# Mutating a minibinder against a DUF7053 protein

The target was a DUF7053 domain-containing protein from Sordariomycetidae, and the binder was a helical design of 66 residues.

Target sequence: MSSILNGTANVLHKTKLPAGATREQGVAMLHDHAFYLSCDPHLVKQSELKPDDARVKDAAPPPPPERVASAAVAGRARRFYEVHDLVHNLPGGLWDSNVVSTNEITDIEAGLFVRIRSPMAVVMDTFWEIRAVEGEEGAWELVEEITISASRLIVGLVKSLCEGGWEKIHEKMMERLKAELAAKKAAA

Starting design: DDDDEDERLFERLESAAYRLARSLNYDDPEEAFKLVSRYMKKIKDNPDFLKEFSREDIEELIEDFR

Predicted complex (target, then binder):
């Protein structure tokens, strides 16, 4: 029996933060796991798994990339979430699918590392970072850097899907930052 | 027969891929459907690529979508 060989693909997205947003605001937003998970438009339910849960033991190997170990916020262990999405395949709820994934989340100093284990053995390792915009003092950008590992049969499809769906997620994050800035201004 | 089983297998793969696409794609459901359909056509039109995968390889991939 021949084995399915895994392939990899990489995706990179950048979005400028709203004018006046600070690096610290962007990082704090990314460290808010409940908010981060809520950016998934299909989310119905998420729950944190306890460290001794069998699902954690199953999902934990391999360890995060070494870049994560050097960037992790001291004293904050990685946390695992079971995520339940409801996907409407037809209008009006005529055909709904439940999709379950596991999100392994590590706070890093510049933002967040997330490993998503999805159906069809898709693994996506994502660095979410707030970085200075080159040549533009005081400007920050959200950088989403995804490494996709999946069967060579589907990895190209997954890459195409990630390239077509990211704007709405970034928009939710920018809306959160804009709302925070507006609230600060009103309170001032 | 074998041809019918292959057709059913690819239909199951397309269905699983569409469900995966919907969970990953935050845009228009119609766009996700088009991307999956085009990708499935590319795969079916490339027999040299498909030879790398057995029926069993494809079934394992689909069944991971329990």
């Amino acid at each position: 029996m021949s084995s399915i060989l895994n392939g990899t693909a990489n995706v990179l997205h950048k979005t400028k933060l709203p004018a006046g947003a600070t690096r610290e605001q962007g990082v704090a937003m990314l460290h808010d796991h409940a908010f981060y998970l809520s950016c998934d438009p299909h989310l119905v339910k998420q729950s944190e798994l306890k460290p001794d849960d069998a699902r954690v033991k199953d999902a934990a190997p391999p360890p995060p990339p070494e870049r994560v170990a050097s960037a992790a916020v001291a004293g904050r262990a990685r946390r695992f979430y079971e995520v339940h999405d409801l996907v409407h395949n037809l209008p009006g709820g005529l055909w709904d699918s439940n999709v379950v994934s596991t999100n392994e989340i590590t706070d890093i100093e510049a933002g967040l590392f997330v490993r998503i284990r999805s159906p069809m053995a898709v693994v996506m390792d994502t660095f979410w970072e707030i970085r200075a915009v080159e040549g533009e003092e005081g400007a920050w950008e959200l950088v989403e850097e995804i490494t996709i590992s999946a069967s060579r049969l589907i990895v190209g499809l997954v890459k195409s899907l990630c390239e077509g769906g990211w704007e709405k997620i970034h928009e939710k994050m920018m809306e959160r930052l804009k709302a925070e800035l507006a609230a600060k201004k009103a309170a001032a | 027969d074998d041809d019918d089983e292959d057709e059913r297998l690819f239909e199951r793969l397309e269905s699983a891929a569409y469900r995966l696409a919907r969970s990953l794609n935050y845009d228009d459901p119609e766009e996700a459907f088009k991307l999956v359909s085009r990708y499935m056509k590319k795969i079916k039109d490339n027999p040299d690529f498909l030879k790398e995968f057995s029926r069993e390889d494809i079934e394992e991939l689909i069944e991971d979508f329990r």

The binder's first helix lay against a largely hydrophobic surface, with L20 on target M120 and V122, A21 on target L161, and L24 on target M124. Binder residues L13, I43, F49, F53, I58 and L61 gathered around target L153, while E52 formed a salt bridge with target R152.

All structures and binding effects described here were computed, and none was measured. Each mutant was made from the best design so far, the working design, and compared with it.

## A17→V, Y18→D and A21→I

In helix 1, A17 grazed target M120 and L157, Y18 rested on target N89, and A21 met target L161. The calculation strongly disfavored this mutant. V17 and I21 packed against the target, but D18 made no steady contact, and binder R22 lost its backbone hydrogen bond to target H42. The branched side chains may have shifted the helix.

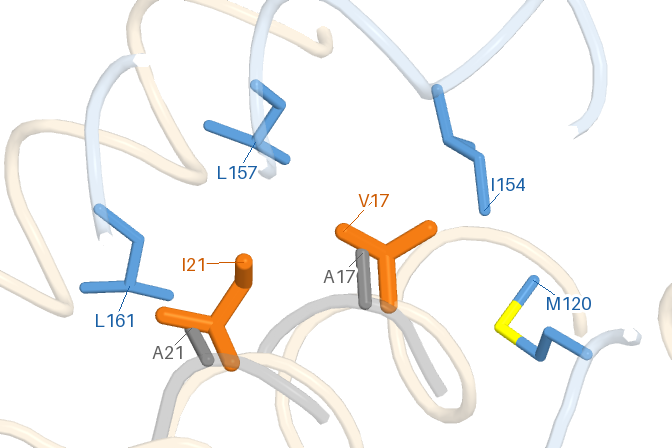
A17→V and A21→I, with old side chains in gray, new ones in orange, and target M120, I154, L157 and L161 in blue. Throughout, dashed lines are the polar contacts of just the one model drawn; some don't hold up in repeat predictions, and the text doesn't count them.

## E60→Q and L61→A

In helix 4, E60 brushed target M1, while L61 nestled among target M120, S151, L153 and I154. The predicted loss was large. A61 hardly reached the surface, and binder D64 lost its hydrogen bonds to the target backbone. Shortening the leucine probably left a hydrophobic gap.

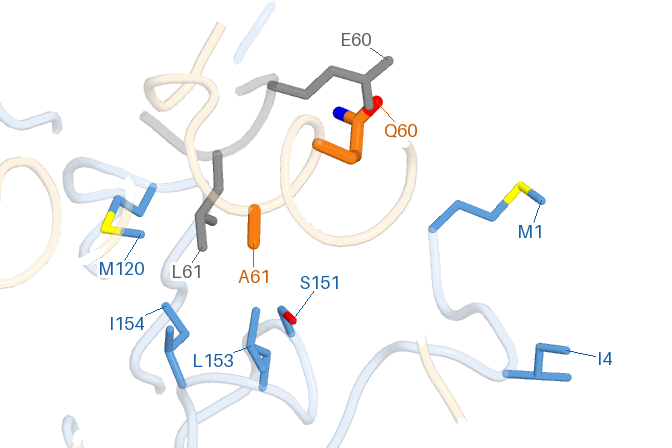
L61→A and E60→Q with target M1, M120, S151, L153 and I154.

## S15→Q and D57→E

S15 in helix 1 skimmed target W95, and D57 in helix 4 had no steady partner. The mutant ranked about the same and was set aside. Q15 made no lasting contact and E57 only grazed target L5, suggesting that both positions were peripheral.

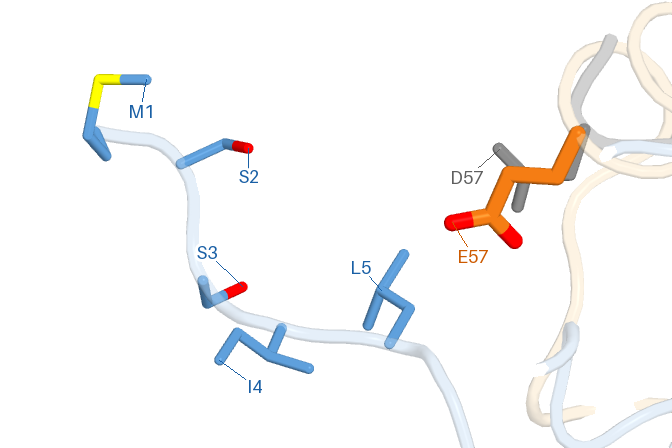
D57→E with target residues M1 through L5.

## L13→W and E56→M

L13 in helix 1 leaned on target L153, whereas E56 in helix 4 had no stable target contact. The mutant ranked far worse and could not be placed reliably on the target. Tryptophan may have been too bulky for the cluster around target L153.

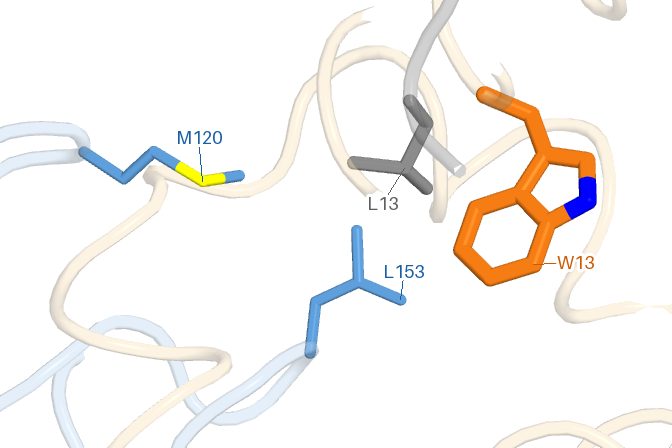
L13→W laid onto the earlier design's pose, with target M120 and L153.

## D27→E, F49→H and F53→L

Loop residue D27 lightly touched target G164, G165 and K168. F49 in helix 3 and F53 in the following loop both covered target R152 and L153. The modelled interface deteriorated sharply. E27 hydrogen-bonded to the backbone of target G165, but neither H49 nor L53 packed against target R152. Losing the phenyl rings, which can lie flat against arginine, plausibly contributed.

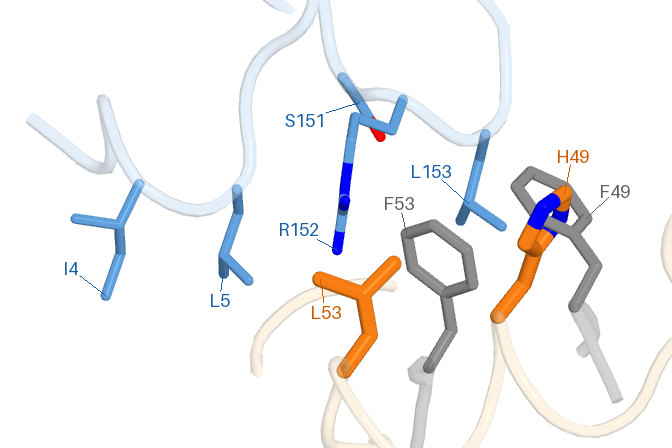
F53→L and F49→H with target L5, R152 and L153.

## Y18→F, R22→V and F53→L

Y18 contacted target N89, and F53 target R152 and L153. R22 in helix 1 lay on target V87 and hydrogen-bonded to target H42 and H88. The predicted effect was strongly negative. V22 kept only the packing, F18 lost its partner, and L53 exchanged target R152 for L5. Any of these changes could have mattered.

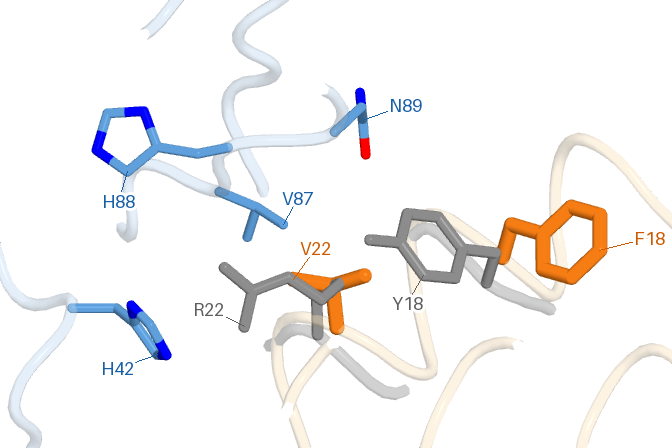
R22→V and Y18→F with target H42, V87, H88 and N89.

## R22→Y and E52→Q

R22 engaged target H42, V87 and H88, and E52 in helix 3 paired with target R152. The calculation favored this mutant, which became the working design. Y22 packed against target H42, L86 and V87, Q52 hydrogen-bonded to target R152, and binder L24 reached target V158. A broad ring may have suited the patch better than flexible arginine, though neither mutation was tested alone.

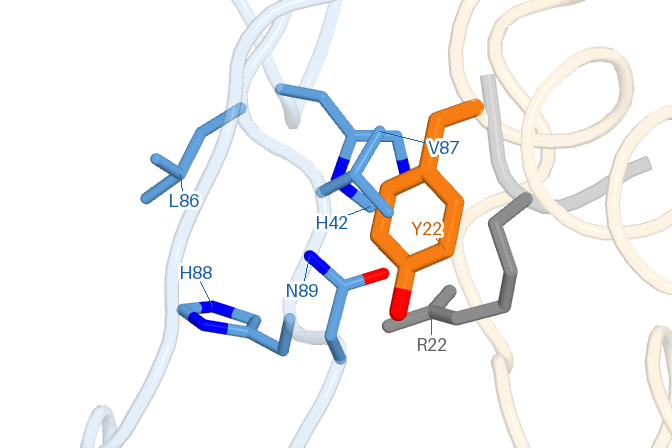
R22→Y with target H42, L86, V87, H88 and N89.

## L20→I, A21→V and Y22→L

L20 sat on target P119, M120 and V122, A21 on target L161, and Y22 on target H42, L86 and V87. A large predicted loss followed. V21 added target L157, but I20 lost target V122 and L22 lost target L86. Branching close to the backbone at positions 20 and 21 may have disturbed the helix's fit despite preserving hydrophobicity.

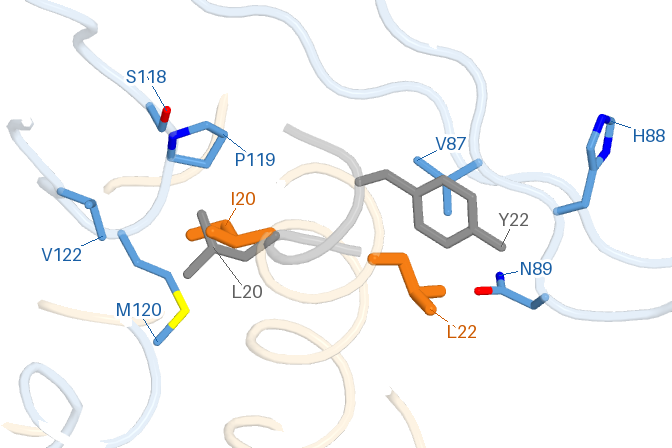
L20→I and Y22→L with target V87, N89, P119, M120 and V122.

## S23→Y and Y39→F

S23 in helix 1 scarcely reached target D85, V99, S118 and P119. Y39 in helix 2 lay along target L153, I154, G156 and L157, hydrogen-bonding to the L153 backbone. The ranking was essentially unchanged, so the working design stayed. Y23 packed against target V87, V99 and S118, while F39 lacked the hydroxyl for its hydrogen bond. Gains and losses may have cancelled.

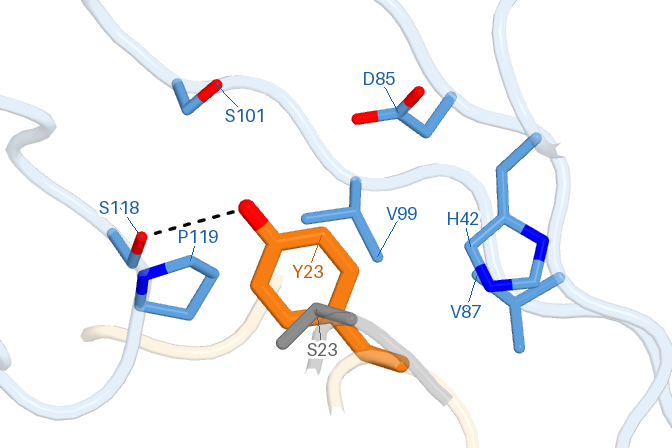
S23→Y with target H42, V87, V99 and S118, the old binder laid onto the new pose.

## Y18→N, Q52→T and F53→L

Y18 now only brushed target H88, Q52 hydrogen-bonded to target R152, and F53 covered target L5, R152 and L153. This mutant ranked far worse. T52 preserved the hydrogen bond, but N18 had no steady partner and L53 again lost target R152, hinting at a need for the ring.

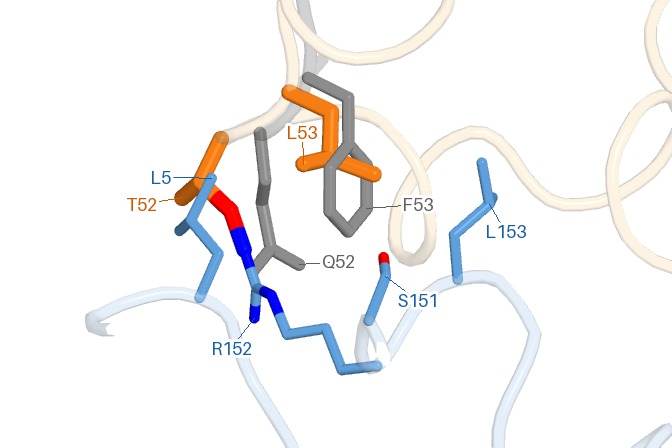
F53→L and Q52→T with target L5, S151, R152 and L153.

## N25→H, I43→D and F53→N

Loop residue N25 rested on target D40, P41 and I169. I43 in helix 2 grazed target L153, which F53 also contacted. The mutant was heavily disfavored by the calculation. H25 added a hydrogen bond to target D40, but N53 retained only target L153, and Q52 lost its bond to target R152. Polar replacements probably disrupted the hydrophobic cluster.

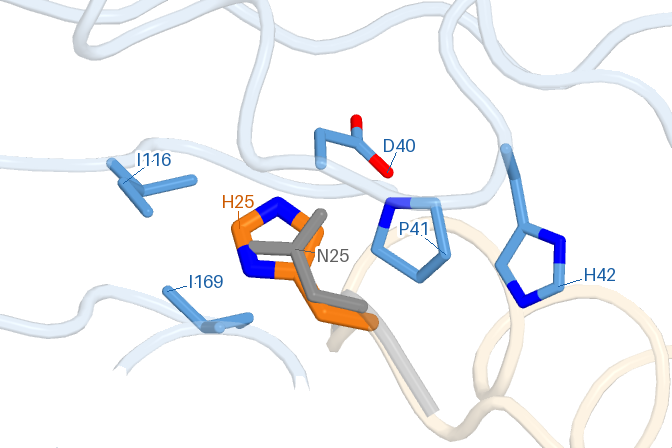
N25→H with target D40, P41, H42 and I169.

## R19→K and Y39→F

R19 in helix 1 loosely touched the area around target V87 and S97, and Y39 hydrogen-bonded to the backbone of target L153. The predicted effect was neutral, and the mutant was not kept. K19 settled on target V87, while F39 retained most of the tyrosine's packing. The hydroxyl therefore seemed dispensable.

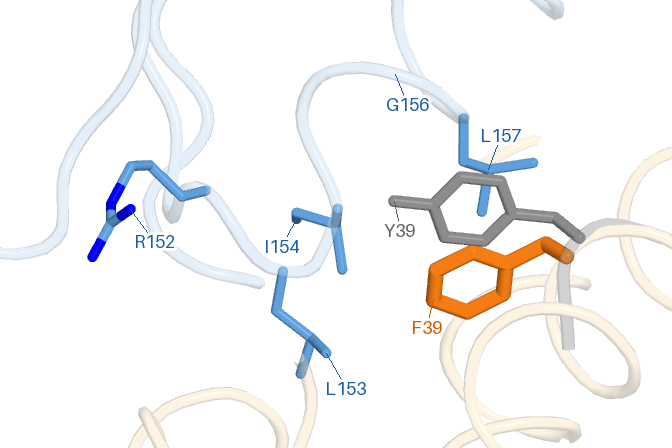
Y39→F with target L153, I154, G156 and L157.

## R19→K and I43→V

R19 made only glancing contacts around target V87, as did I43 with target L153. The calculation showed no real preference, leaving the working design in place. K19 and V43 remained loosely engaged, which probably explained why conservative replacements were tolerated.

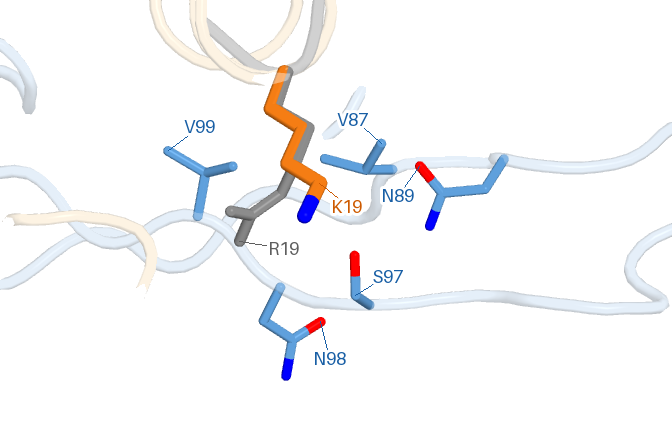
R19→K with target V87, N89, S97, N98 and V99.

## L20→D and L24→F

L20 covered target P119, M120 and V122, and L24, a helical turn away, met target M124, V158 and L161. The predicted loss was large, and no reliable bound arrangement emerged. Burying aspartate against nonpolar residues was a likely cost, and phenylalanine may have added crowding.

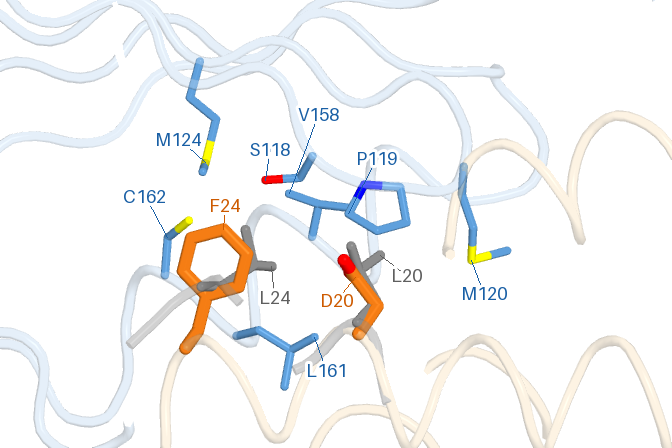
L24→F and L20→D laid onto the earlier design's pose, with target P119, M120, M124, V158 and L161.

## S23→Y and D27→G

S23 still only skimmed the patch around target V99, while D27 leaned on target P41 and K168. The modelled interface improved, and this became the working design. Y23 spread across target D85, V87, V99, S118 and P119 and hydrogen-bonded to S118; G27 just grazed target G165. The ring appeared to fill unused space. Since it had brought no gain alongside Y39→F, a more flexible loop or the retained Y39 may also have mattered.

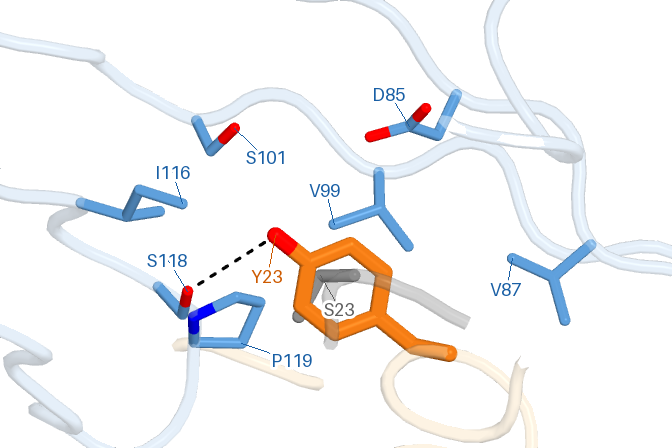
S23→Y with target D85, V87, V99, S118 and P119.

## F53→Y and L61→M

F53 lay against target L5, R152 and L153, and L61 against target M120, S151, L153 and I154. The mutant ranked worse. Y53 formed hydrogen bonds to the target backbone but stopped packing against target R152, and M61 lost target S151 and L153. The new polar contacts apparently did not repay the lost fit.

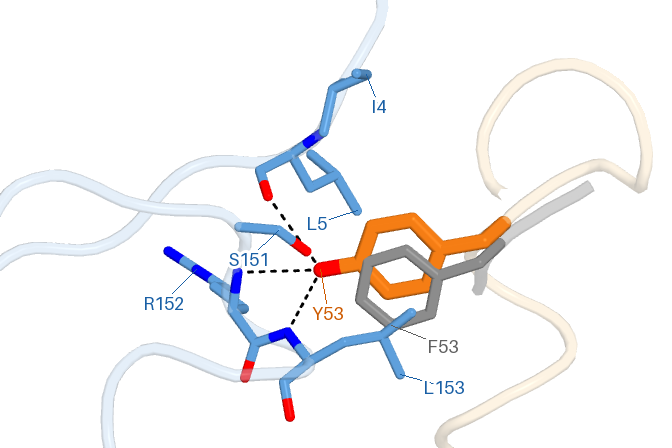
F53→Y with target L5, S151, R152 and L153.

## L35→E and Y39→H

In helix 2, L35 touched target S160 and L161, and Y39 lay along target L153, I154, G156 and L157. Neither gain nor loss was predicted, and the mutant was dropped. E35 kept target S160, while H39 kept target L157 and the hydrogen bond to the L153 backbone. The contacts did not explain why reduced packing cost so little.

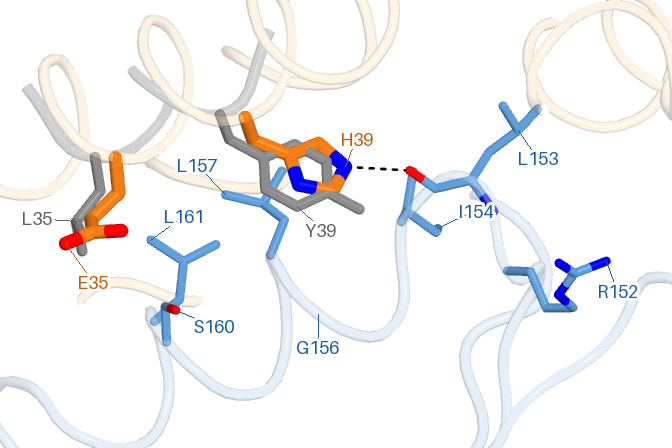
Y39→H and L35→E with target L153, L157, S160 and L161.

## R19→K, A32→I and L35→I

R19 now rested on target W95. In helix 2, A32 brushed target L161, and L35 met target S160 and L161. The result was a predicted gain, and all three mutations were kept. The new side chains found no new partners, but binder L24 gained packing against target M124, and N25 hydrogen-bonded to the backbone of target L161. Y23 gave up some contacts, so a subtle reseating may have been responsible.

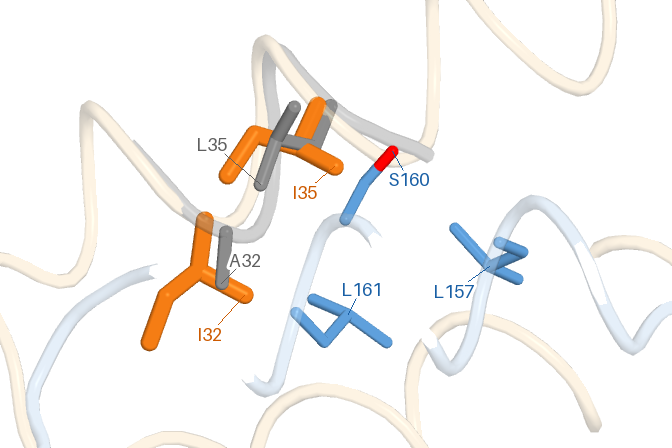
L35→I and A32→I with target L157, S160 and L161.

## The final design

That last mutant was the best overall, carrying R19→K, R22→Y, S23→Y, D27→G, A32→I, L35→I and E52→Q. It ranked far better than the start, and its interface was predicted with confidence.

Final design: DDDDEDERLFERLESAAYKLAYYLNYGDPEEIFKIVSRYMKKIKDNPDFLKQFSREDIEELIEDFR

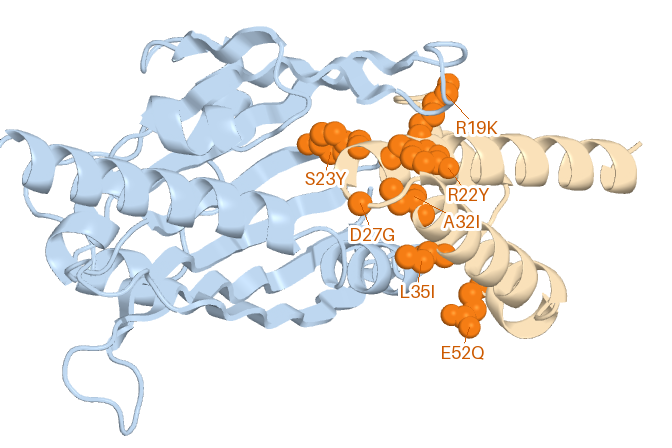
The final complex, with the target in pale blue, the binder in pale orange, and side chains that differ from the start as orange spheres.

## What this target wants from a binder

The predictions favored closely fitted hydrophobic side chains in two areas. In helix 1, leucines at 20 and 24 covered target M120, V122, M124, V158 and L161, with a small alanine at 21. Around target L153, the preferred set was leucine at 13 and 61 and phenylalanine at 49 and 53. Every mutant replacing F53 lost that position's packing against target R152 and ranked worse, although each carried other mutations too.

Beside this core, the predictions favored tyrosines at 22 and 23, facing target H42, V87, N89, V99 and S118, together with glycine at 27 and a hydrogen-bonding glutamine at 52. Binder positions 19, 35 and 39 were more tolerant, with K19, I32 and I35 favored as a group.

The combinations to avoid, by these predictions, put polar residues into the core, shortened L61, enlarged L13 or L24, or placed a branched side chain at 21. Extra hydrogen bonds did not rescue mutants that gave up core packing.